User: The target is an ABM domain-containing protein from Eggerthellaceae.

Target sequence: MIKVVANHVVLESRIDEFLEAGRQMIEASSNDVGNVHYTLNKNVQRGNEFAIIEMWESQEALAAHMESDHFKKYAPLMGSMLVEEPAIDVYEEV

Starting nanobody, numbered sequentially: DVQLQASGGGSVQAGGSLRLSCVASQNISRFFYMGWYRQVPGSQRERVALIIQDDATYAGSVEGRFTISRDNAKNSIYLQMNNLKPEDSAVYYCRAQGLRDYWGQGTQVTVSS

Predicted starting complex, target first:
């Protein structure tokens, strides 16, 4: 079981556009083979920070997701609206 | 394990050009993003360019002069550096964020007046 936390610090002026792209990414990614969880979450203290919290059955499932048409479309689009590169942490359950 | 091999650095006069290469030991489609960073001794690493799929973003100090690109068939990213200035002198590192945060060994760029 692979868990991913991808934090995005979004340009204040582009939050609505970011959330629309994120909604489409969430909808498509939740249907990927081996996806257990895929949600977009707002930081409760910093309103321009949003984390995608993901759970995948395997590294292979995550890799296939990253080669999907929706990842290729929405990952760069979402990344273009950030103050800095996404902060990505990958965890394995202990 | 993933390895990143950076190359293409060297010495050049101000106004010159260099092209850096970074070759990954595996398929670069498995990375969330890749980029080029630079560091002068005693300072923190500075982001120079970021590439997510084929979409690039740049630090303001290099925009219009530097171009990042990638070639999936060669598992590589590149940094074309034009109109180089002495302040561009640094060790340049490639980075790939996959399951882990991978960094290349760096390649020295020296721009003389």
């Amino acid at each position: 079981m692979i868990k991913v936390v991808a934090n995005h610090v979004v340009l204040e002026s582009r939050i609505d556009e970011f959330l629309e792209a994120g909604r489409q990414m969430i909808e498509a990614s939740s249907n990927d083979v081996g996806n257990v969880h895929y949600t977009l979450n707002k930081n409760v203290q910093r309103g321009n920070e949003f984390a995608i919290i993901e759970m995948w059955e395997s590294q292979e499932a995550l890799a296939a997701h990253m080669e999907s048409d929706h990842f290729k479309k929405y990952a760069p689009l979402m990344g273009s609206m950030l103050v800095e590169e996404p902060a990505i942490d990958v965890y394995e359950e202990v | 394990d993933v390895q990143l091999q950076a190359s293409g650095g060297g010495s050049v006069q101000a106004g010159g050009s260099l092209r850096l290469s970074c070759v990954a030991s595996q398929n670069i489609s498995r990375f969330f993003y890749m980029g080029w960073y630079r560091q002068v001794p005693g300072s923190q690493r500075e982001r120079v360019a970021l590439i997510i799929q084929d979409d690039a973003t740049y630090a303001g100090s290099v925009e219009g002069r530097f171009t990042i690109s990638r070639d999936n068939a060669k598992n590589s990213i590149y940094l074309q550096m034009n109109n180089l200035k002495p302040e561009d002198s640094a060790v340049y590192y490639c980075r790939a964020q996959g399951l882990r945060d991978y960094w290349g060994q760096g390649t020295q760029v020296t721009v003389s007046s």

Model: All structures and changes in binding here are computational predictions, unconfirmed by measurement.

User: What happens with F to L at position 32, in the nanobody's CDR1?

Model: F32 rests against the target's L62, M66, F71 and I88. The edit is predicted to be severely damaging, leaving no reliable pose. Leucine is hydrophobic too, but probably cannot fill this patch as a broad, flat ring does.

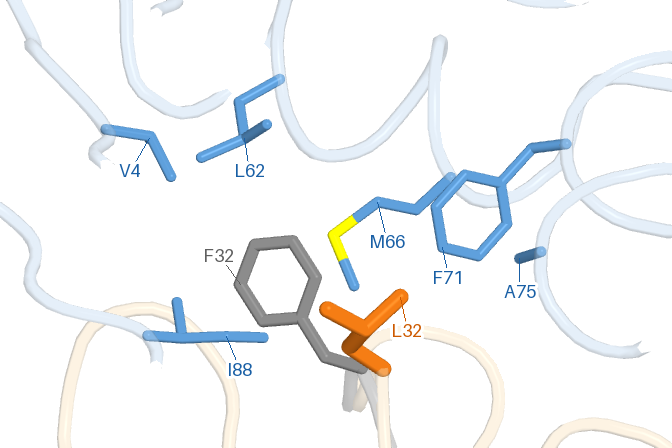
F to L at position 32, overlaid on the earlier pose near L62, M66, F71 and I88, with the old side chain gray, the new orange and target residues blue. Here and below, any dashes link polar atoms that lie close in one sampled model; a bond that most other predictions lack is treated as absent in the text.

User: What about S to G at position 29, R to M at 30 and Q to W at 53?

Model: In CDR1, S29 hydrogen-bonds to the target's E67 and R30 grazes A63 and M66; in CDR2, Q53 lies against K72 and P76. Predicted binding is greatly reduced. M30 meets A63 and W53 adds F71, but G29 loses the hydrogen bond. That loss or tryptophan's bulk may outweigh the added contacts.

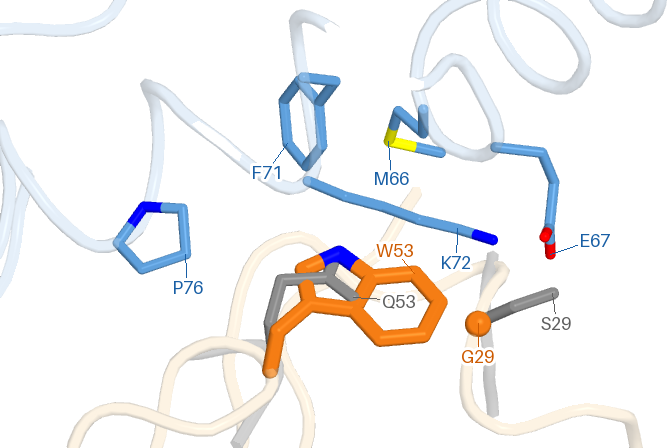
Q to W at 53 and S to G at 29, near the target's E67, F71, K72 and P76.

User: And F to P at position 31, F to Y at 32 and I to V at 52?

Model: F31 skims the target's M66, F32 occupies the hydrophobic patch, and I52 in CDR2 contacts A75, P76 and G79. The set is predicted to weaken binding sharply, and no dependable pose emerges. Proline could distort CDR1, tyrosine could bury a hydroxyl, and valine could leave a gap.

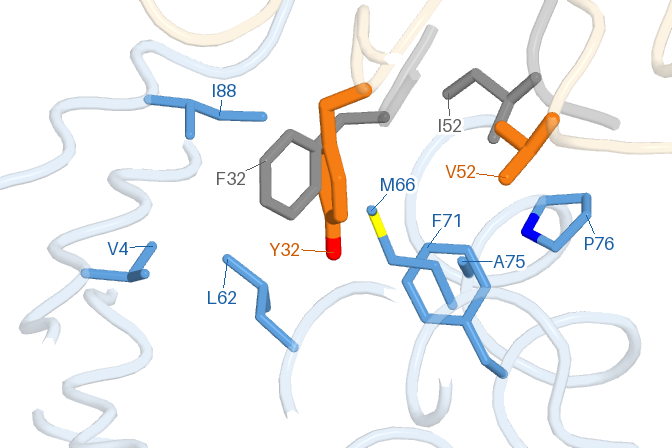
F to Y at 32 and I to V at 52, near the target's M66, F71, A75 and P76.

User: Within CDR2, how do I to Y at position 52, Q to F at 53 and D to N at 55 fare?

Model: All three original residues touch the target's helical P76. The combination is predicted to be highly damaging. Y52 moves to G79 and P86, F53 meets F71, A75 and P76, and N55 hardly makes contact. The nanobody's F32 and L99 gain V90, but F32 loses L62 and F71, and its Y37 loses a hydrogen bond to E85. The new rings seem to push the nanobody out of position.

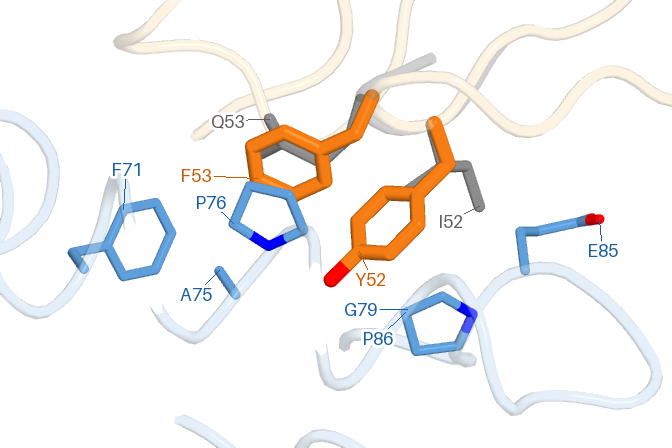
I to Y at 52 and Q to F at 53, with the old binder overlaid on the new pose, near F71, P76 and P86 of the target.

User: What of S to N at position 29, Q to E at 53 and D to V at 55?

Model: S29 bonds to the target's E67, Q53 touches K72 and P76, and D55 touches P76. Predicted binding is improved, making this the best design so far. N29 rests on E67 without the hydrogen bond, while E53 and V55 keep the same partners. Valine may suit the nonpolar proline better than aspartate does, though the contacts single out no edit.

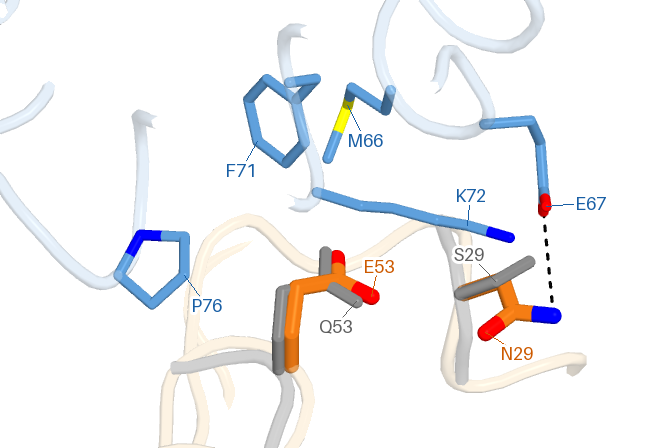
Q to E at 53 and S to N at 29, near the target's E67, K72 and P76.

User: From there, what about F to I at position 32, Y to L at 33 and L to K at 50?

Model: F32 covers the target's L62, M66 and I88. Y33 lies along E85, P86 and I88, hydrogen-bonding to P86's backbone, and L50 in CDR2 touches E85. Predicted binding is drastically reduced, with no credible pose. Losing both CDR1 rings probably costs more than a lysine near E85 could repay.

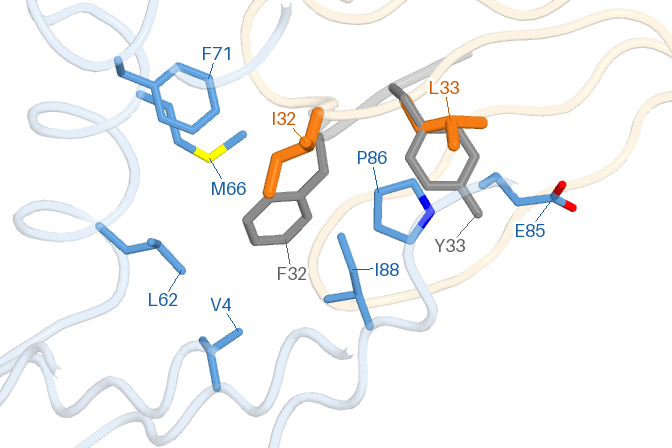
F to I at 32 and Y to L at 33, overlaid on the earlier pose near the target's M66, P86 and I88.

User: And Y to K at position 33 alone?

Model: Y33 supplies both packing and that backbone bond at the target's E85–P86 loop. The edit is predicted to be very damaging, and the pose becomes uncertain. Despite the acidic neighbor, a flexible positive side chain apparently cannot replace the ring and its hydroxyl.

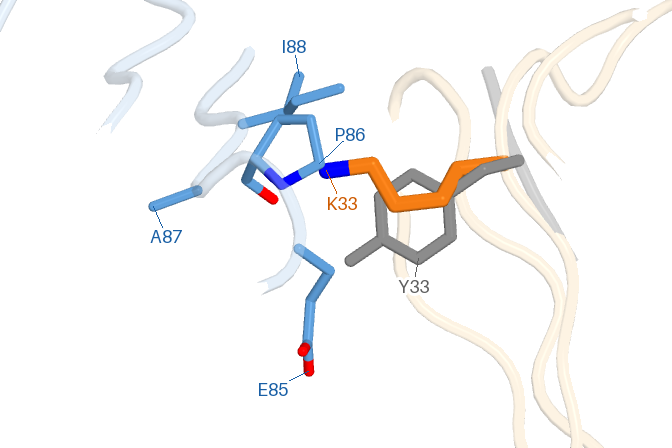
Y to K at 33, overlaid on the earlier pose near the target's E85, P86 and I88.

User: What does E to Q at position 53 do?

Model: E53 sits against the target's K72 and P76. The reversal is predicted to be tolerated, with no clear gain, so E53 stays. Q53 keeps both partners and adds F71. The negative charge looks dispensable, suggesting that the earlier gain comes from position 29 or 55.

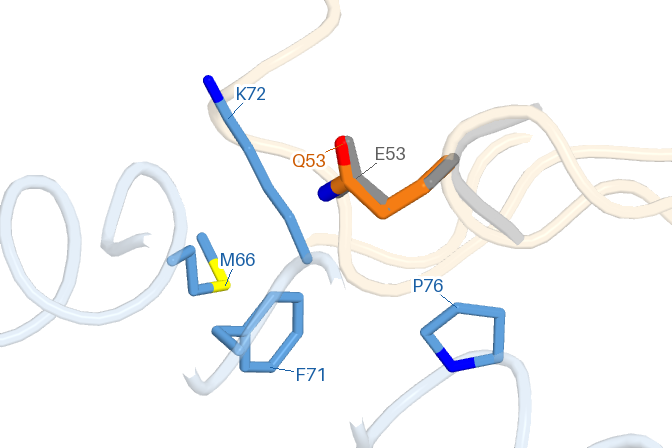
E to Q at 53, near the target's F71, K72 and P76.

User: How about N to H at position 29, V to L at 55 and G to I at 98?

Model: N29 contacts the target's E67, V55 contacts P76, and G98 in CDR3 brushes V90. Together the edits are predicted to weaken binding greatly, leaving no trustworthy pose. Each adds bulk, so crowding is plausible, as is strain from replacing a loop glycine.

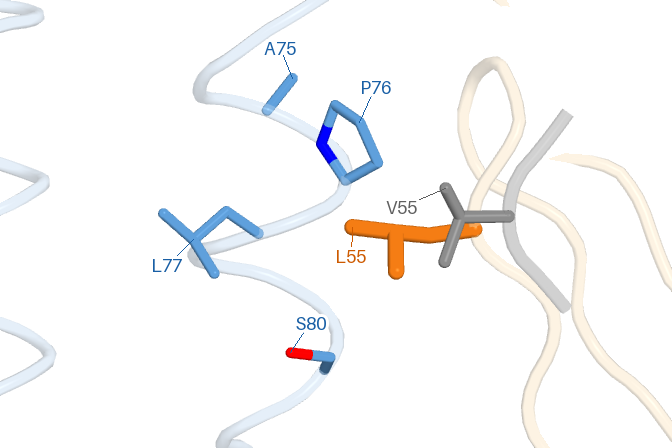
V to L at 55, overlaid on the earlier pose near the target's P76 and S80.

User: And R to Q at position 30?

Model: R30 only grazes the target's A63 and M66. Predicted binding is essentially unchanged, and R30 is kept. Q30 just brushes M66, so this peripheral position seems not to need its charge.

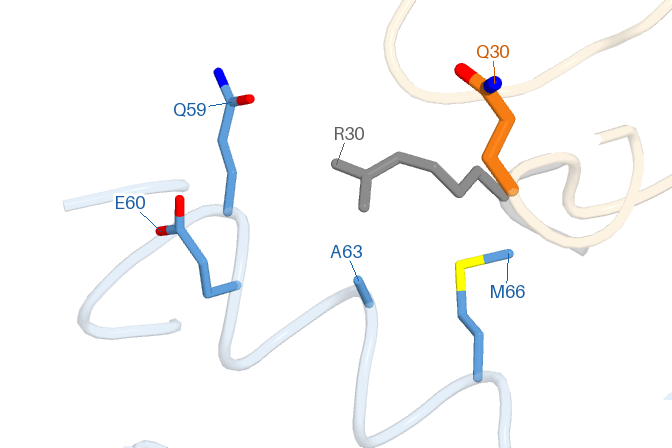
R to Q at 30, near the target's A63 and M66.

User: What follows from N to S at position 29, V to E at 55 and Q to L at 97?

Model: N29 touches the target's E67, V55 touches P76, and Q97 in CDR3 touches I88. Predicted binding is reduced. S29 only skims M66 and E67, E55 reaches P76 and S80, L97 stays on I88, and the nanobody's I52 gains P86. Looser contact at 29 or an acid returning beside P76 may be responsible.

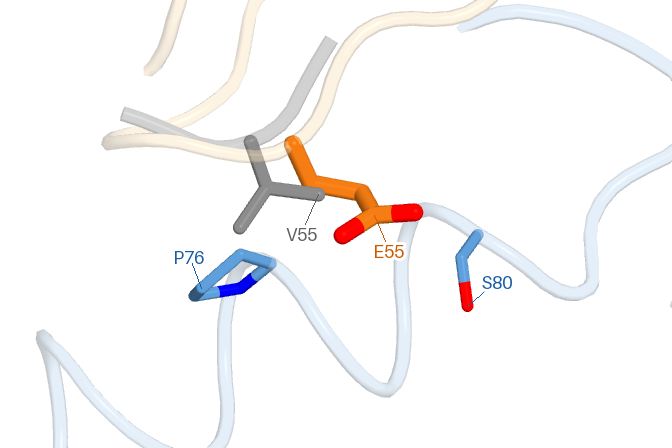
V to E at 55, near the target's P76 and S80.

User: What about Y to T at position 33, L to R at 50 and G to H at 98?

Model: Y33 and L50 both meet the target's E85, and G98 lies near V90. This set is predicted to be severely damaging, with no convincing pose. Losing Y33 may be enough, as the lysine trial suggests, so the other edits cannot be judged.

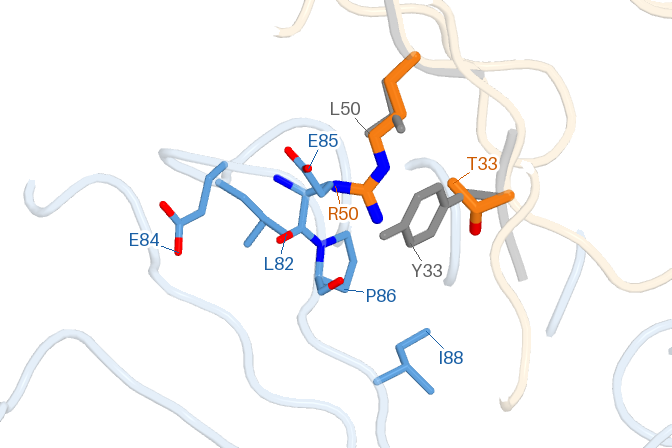
Y to T at 33 and L to R at 50, overlaid on the earlier pose near the target's E85, P86 and I88.

User: And N to F at position 29, R to K at 95 and Q to W at 97?

Model: N29 lies on the target's E67, R95 in CDR3 forms a salt bridge with E85, and Q97 lies on I88. Predicted binding is much reduced, and no pose is reliable. Lysine keeps the charge but lacks arginine's reach and forked tip, while the new rings may not fit.

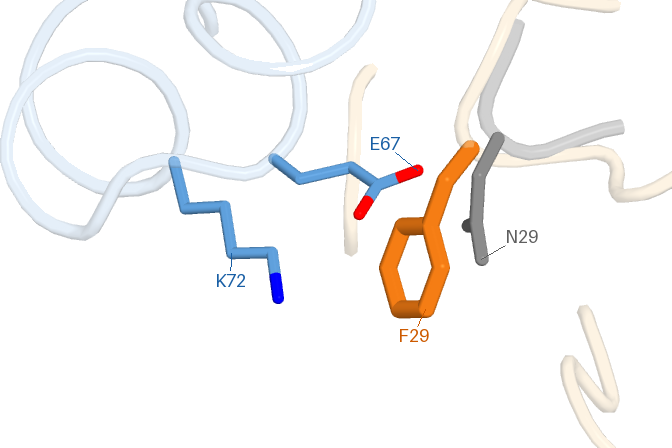
N to F at 29, near the target's E67 and K72.

User: How do N to V at position 29, E to F at 53 and L to I at 99 fare?

Model: N29 touches the target's E67, E53 touches K72 and P76, and L99 in CDR3 touches Q59 and V90. The edits are predicted to weaken binding substantially. V29 hardly reaches E67, F53 keeps the same partners, and I99 adds L62 while the nanobody's F32 loses it. That exchange may unsettle F32 in its patch.

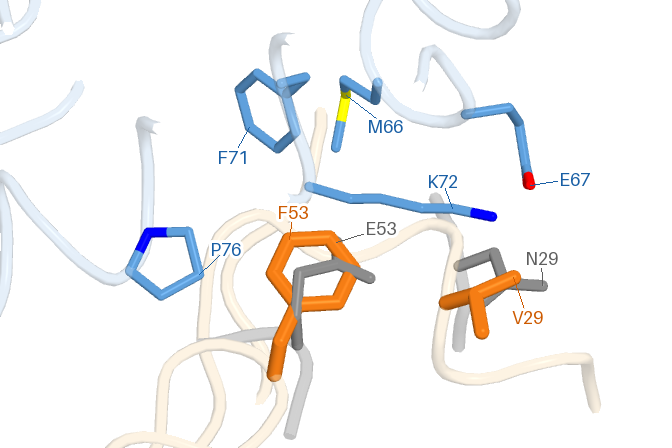
E to F at 53 and N to V at 29, near the target's E67, K72 and P76.

User: What does L to F at position 50 do?

Model: L50 rests on the target's E85. The edit is predicted to be advantageous, and this becomes the best design so far. F50 spans E84 and E85, and the nanobody's framework R47 gains a hydrogen bond to the backbone of V83. The wider ring probably seats this target loop more snugly.

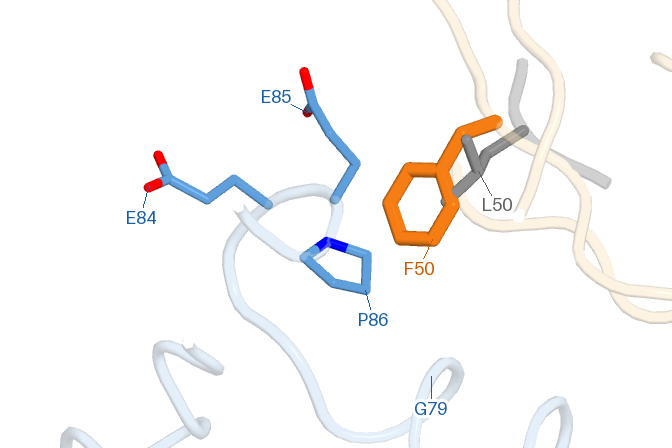
L to F at 50, near the target's E84, E85 and P86.

User: From there, what about Y to L at position 33, F to M at 50 and G to R at 98?

Model: Y33 and F50 lie along the target's loop from E84 to P86, and G98 brushes V90. Predicted binding is sharply reduced, with no dependable pose. Removing both rings likely leaves that loop poorly supported, though R98 could contribute.

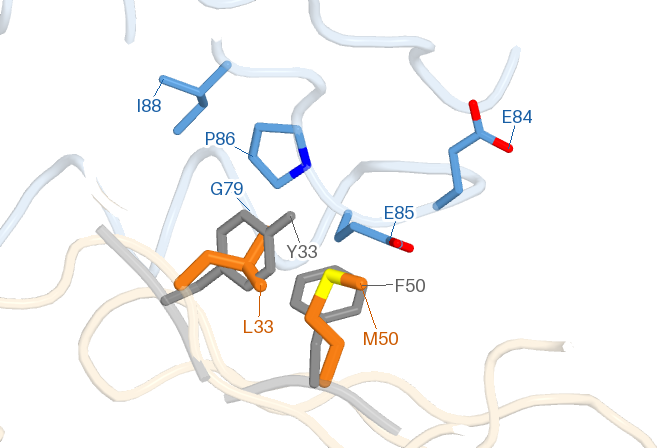
Y to L at 33 and F to M at 50, overlaid on the earlier pose near the target's E84, E85 and P86.

User: And F to L at position 50, E to Q at 53 and V to G at 55?

Model: F50 covers the target's E84 and E85, E53 touches K72 and P76, and V55 touches P76. The combination is predicted to strengthen binding and becomes the best design so far. L50 keeps only E85, and G55 scarcely touches P76, but Q53 adds F71 and a hydrogen bond to M66's backbone. The nanobody's R30 settles on A63 and its F32 reaches V4. Only G55 distinguishes this from the earlier variant with E to Q at 53 alone, so glycine probably lets CDR2 settle and Q53 form that bond.

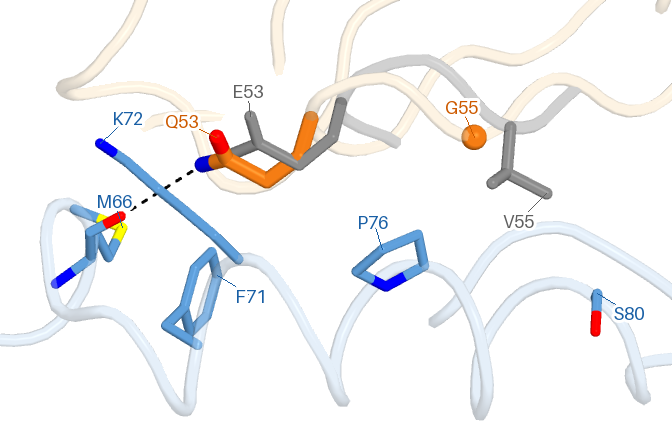
E to Q at 53 and V to G at 55, near the target's M66, F71, K72 and P76.

User: What about N to A at position 29, Q to F at 53 and G to N at 55?

Model: N29 contacts the target's E67, Q53 bonds to M66's backbone amid F71, K72 and P76, and G55 skims P76. The set is predicted to be highly damaging, leaving no credible pose. Phenylalanine cannot make that bond, and asparagine may restrict the loop.

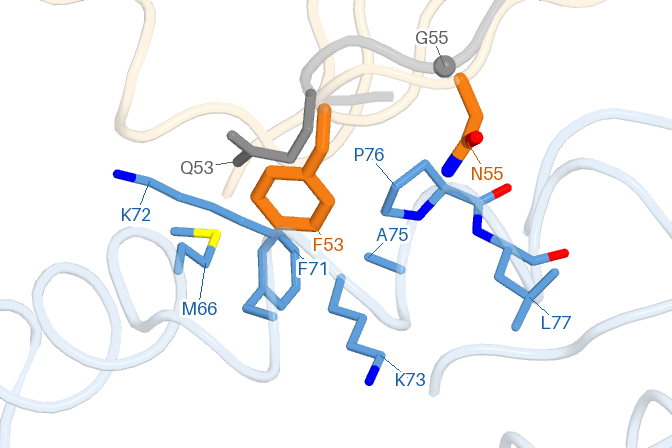
Q to F at 53 and G to N at 55, overlaid on the earlier pose near the target's M66, F71, K72 and P76.

User: Which design is best overall, and what does this target want?

Model: The best differs from the start only by S to N at position 29 and D to G at 55. Its predicted binding is greatly improved, and its modelled interface is confident.

Its sequence: DVQLQASGGGSVQAGGSLRLSCVASQNINRFFYMGWYRQVPGSQRERVALIIQDGATYAGSVEGRFTISRDNAKNSIYLQMNNLKPEDSAVYYCRAQGLRDYWGQGTQVTVSS

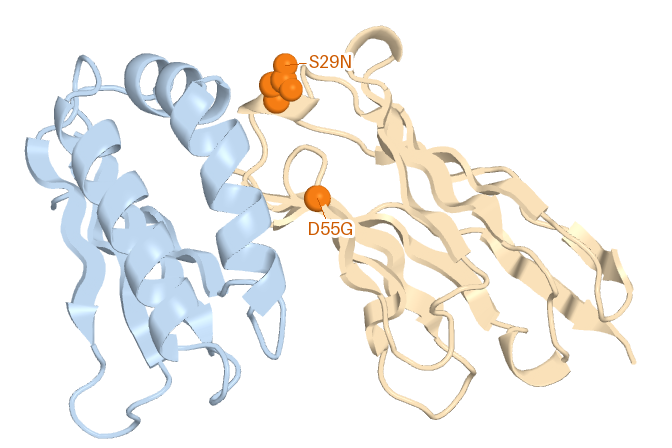
The final complex, with the target pale blue, the nanobody pale orange and the side chains that differ from the start as orange spheres.

The predictions favor two aromatic anchors in the nanobody: F32 on the target's V4, L62, M66 and I88, and Y33 along E85 and P86. They favor keeping the polar group around the target's E85, where Y37 supplies a hydrogen bond and R47 and R95 supply salt bridges, although none of these is edited alone. Beside them, position 50 takes leucine or phenylalanine, with the ring preferred in the one direct comparison.

Around the target's P76, the predictions favor I52, a polar Q53 able to bond to M66's backbone, and glycine at 55. N29 suits E67, Q97 and L99 cover I88 and Q59, and position 30 accepts arginine or glutamine.

Above all, the predictions argue against replacing F32 or Y33. Aromatics at 53, bulky replacements for G98 and positive charges at 50 also look unfavorable, though these appear only alongside other edits.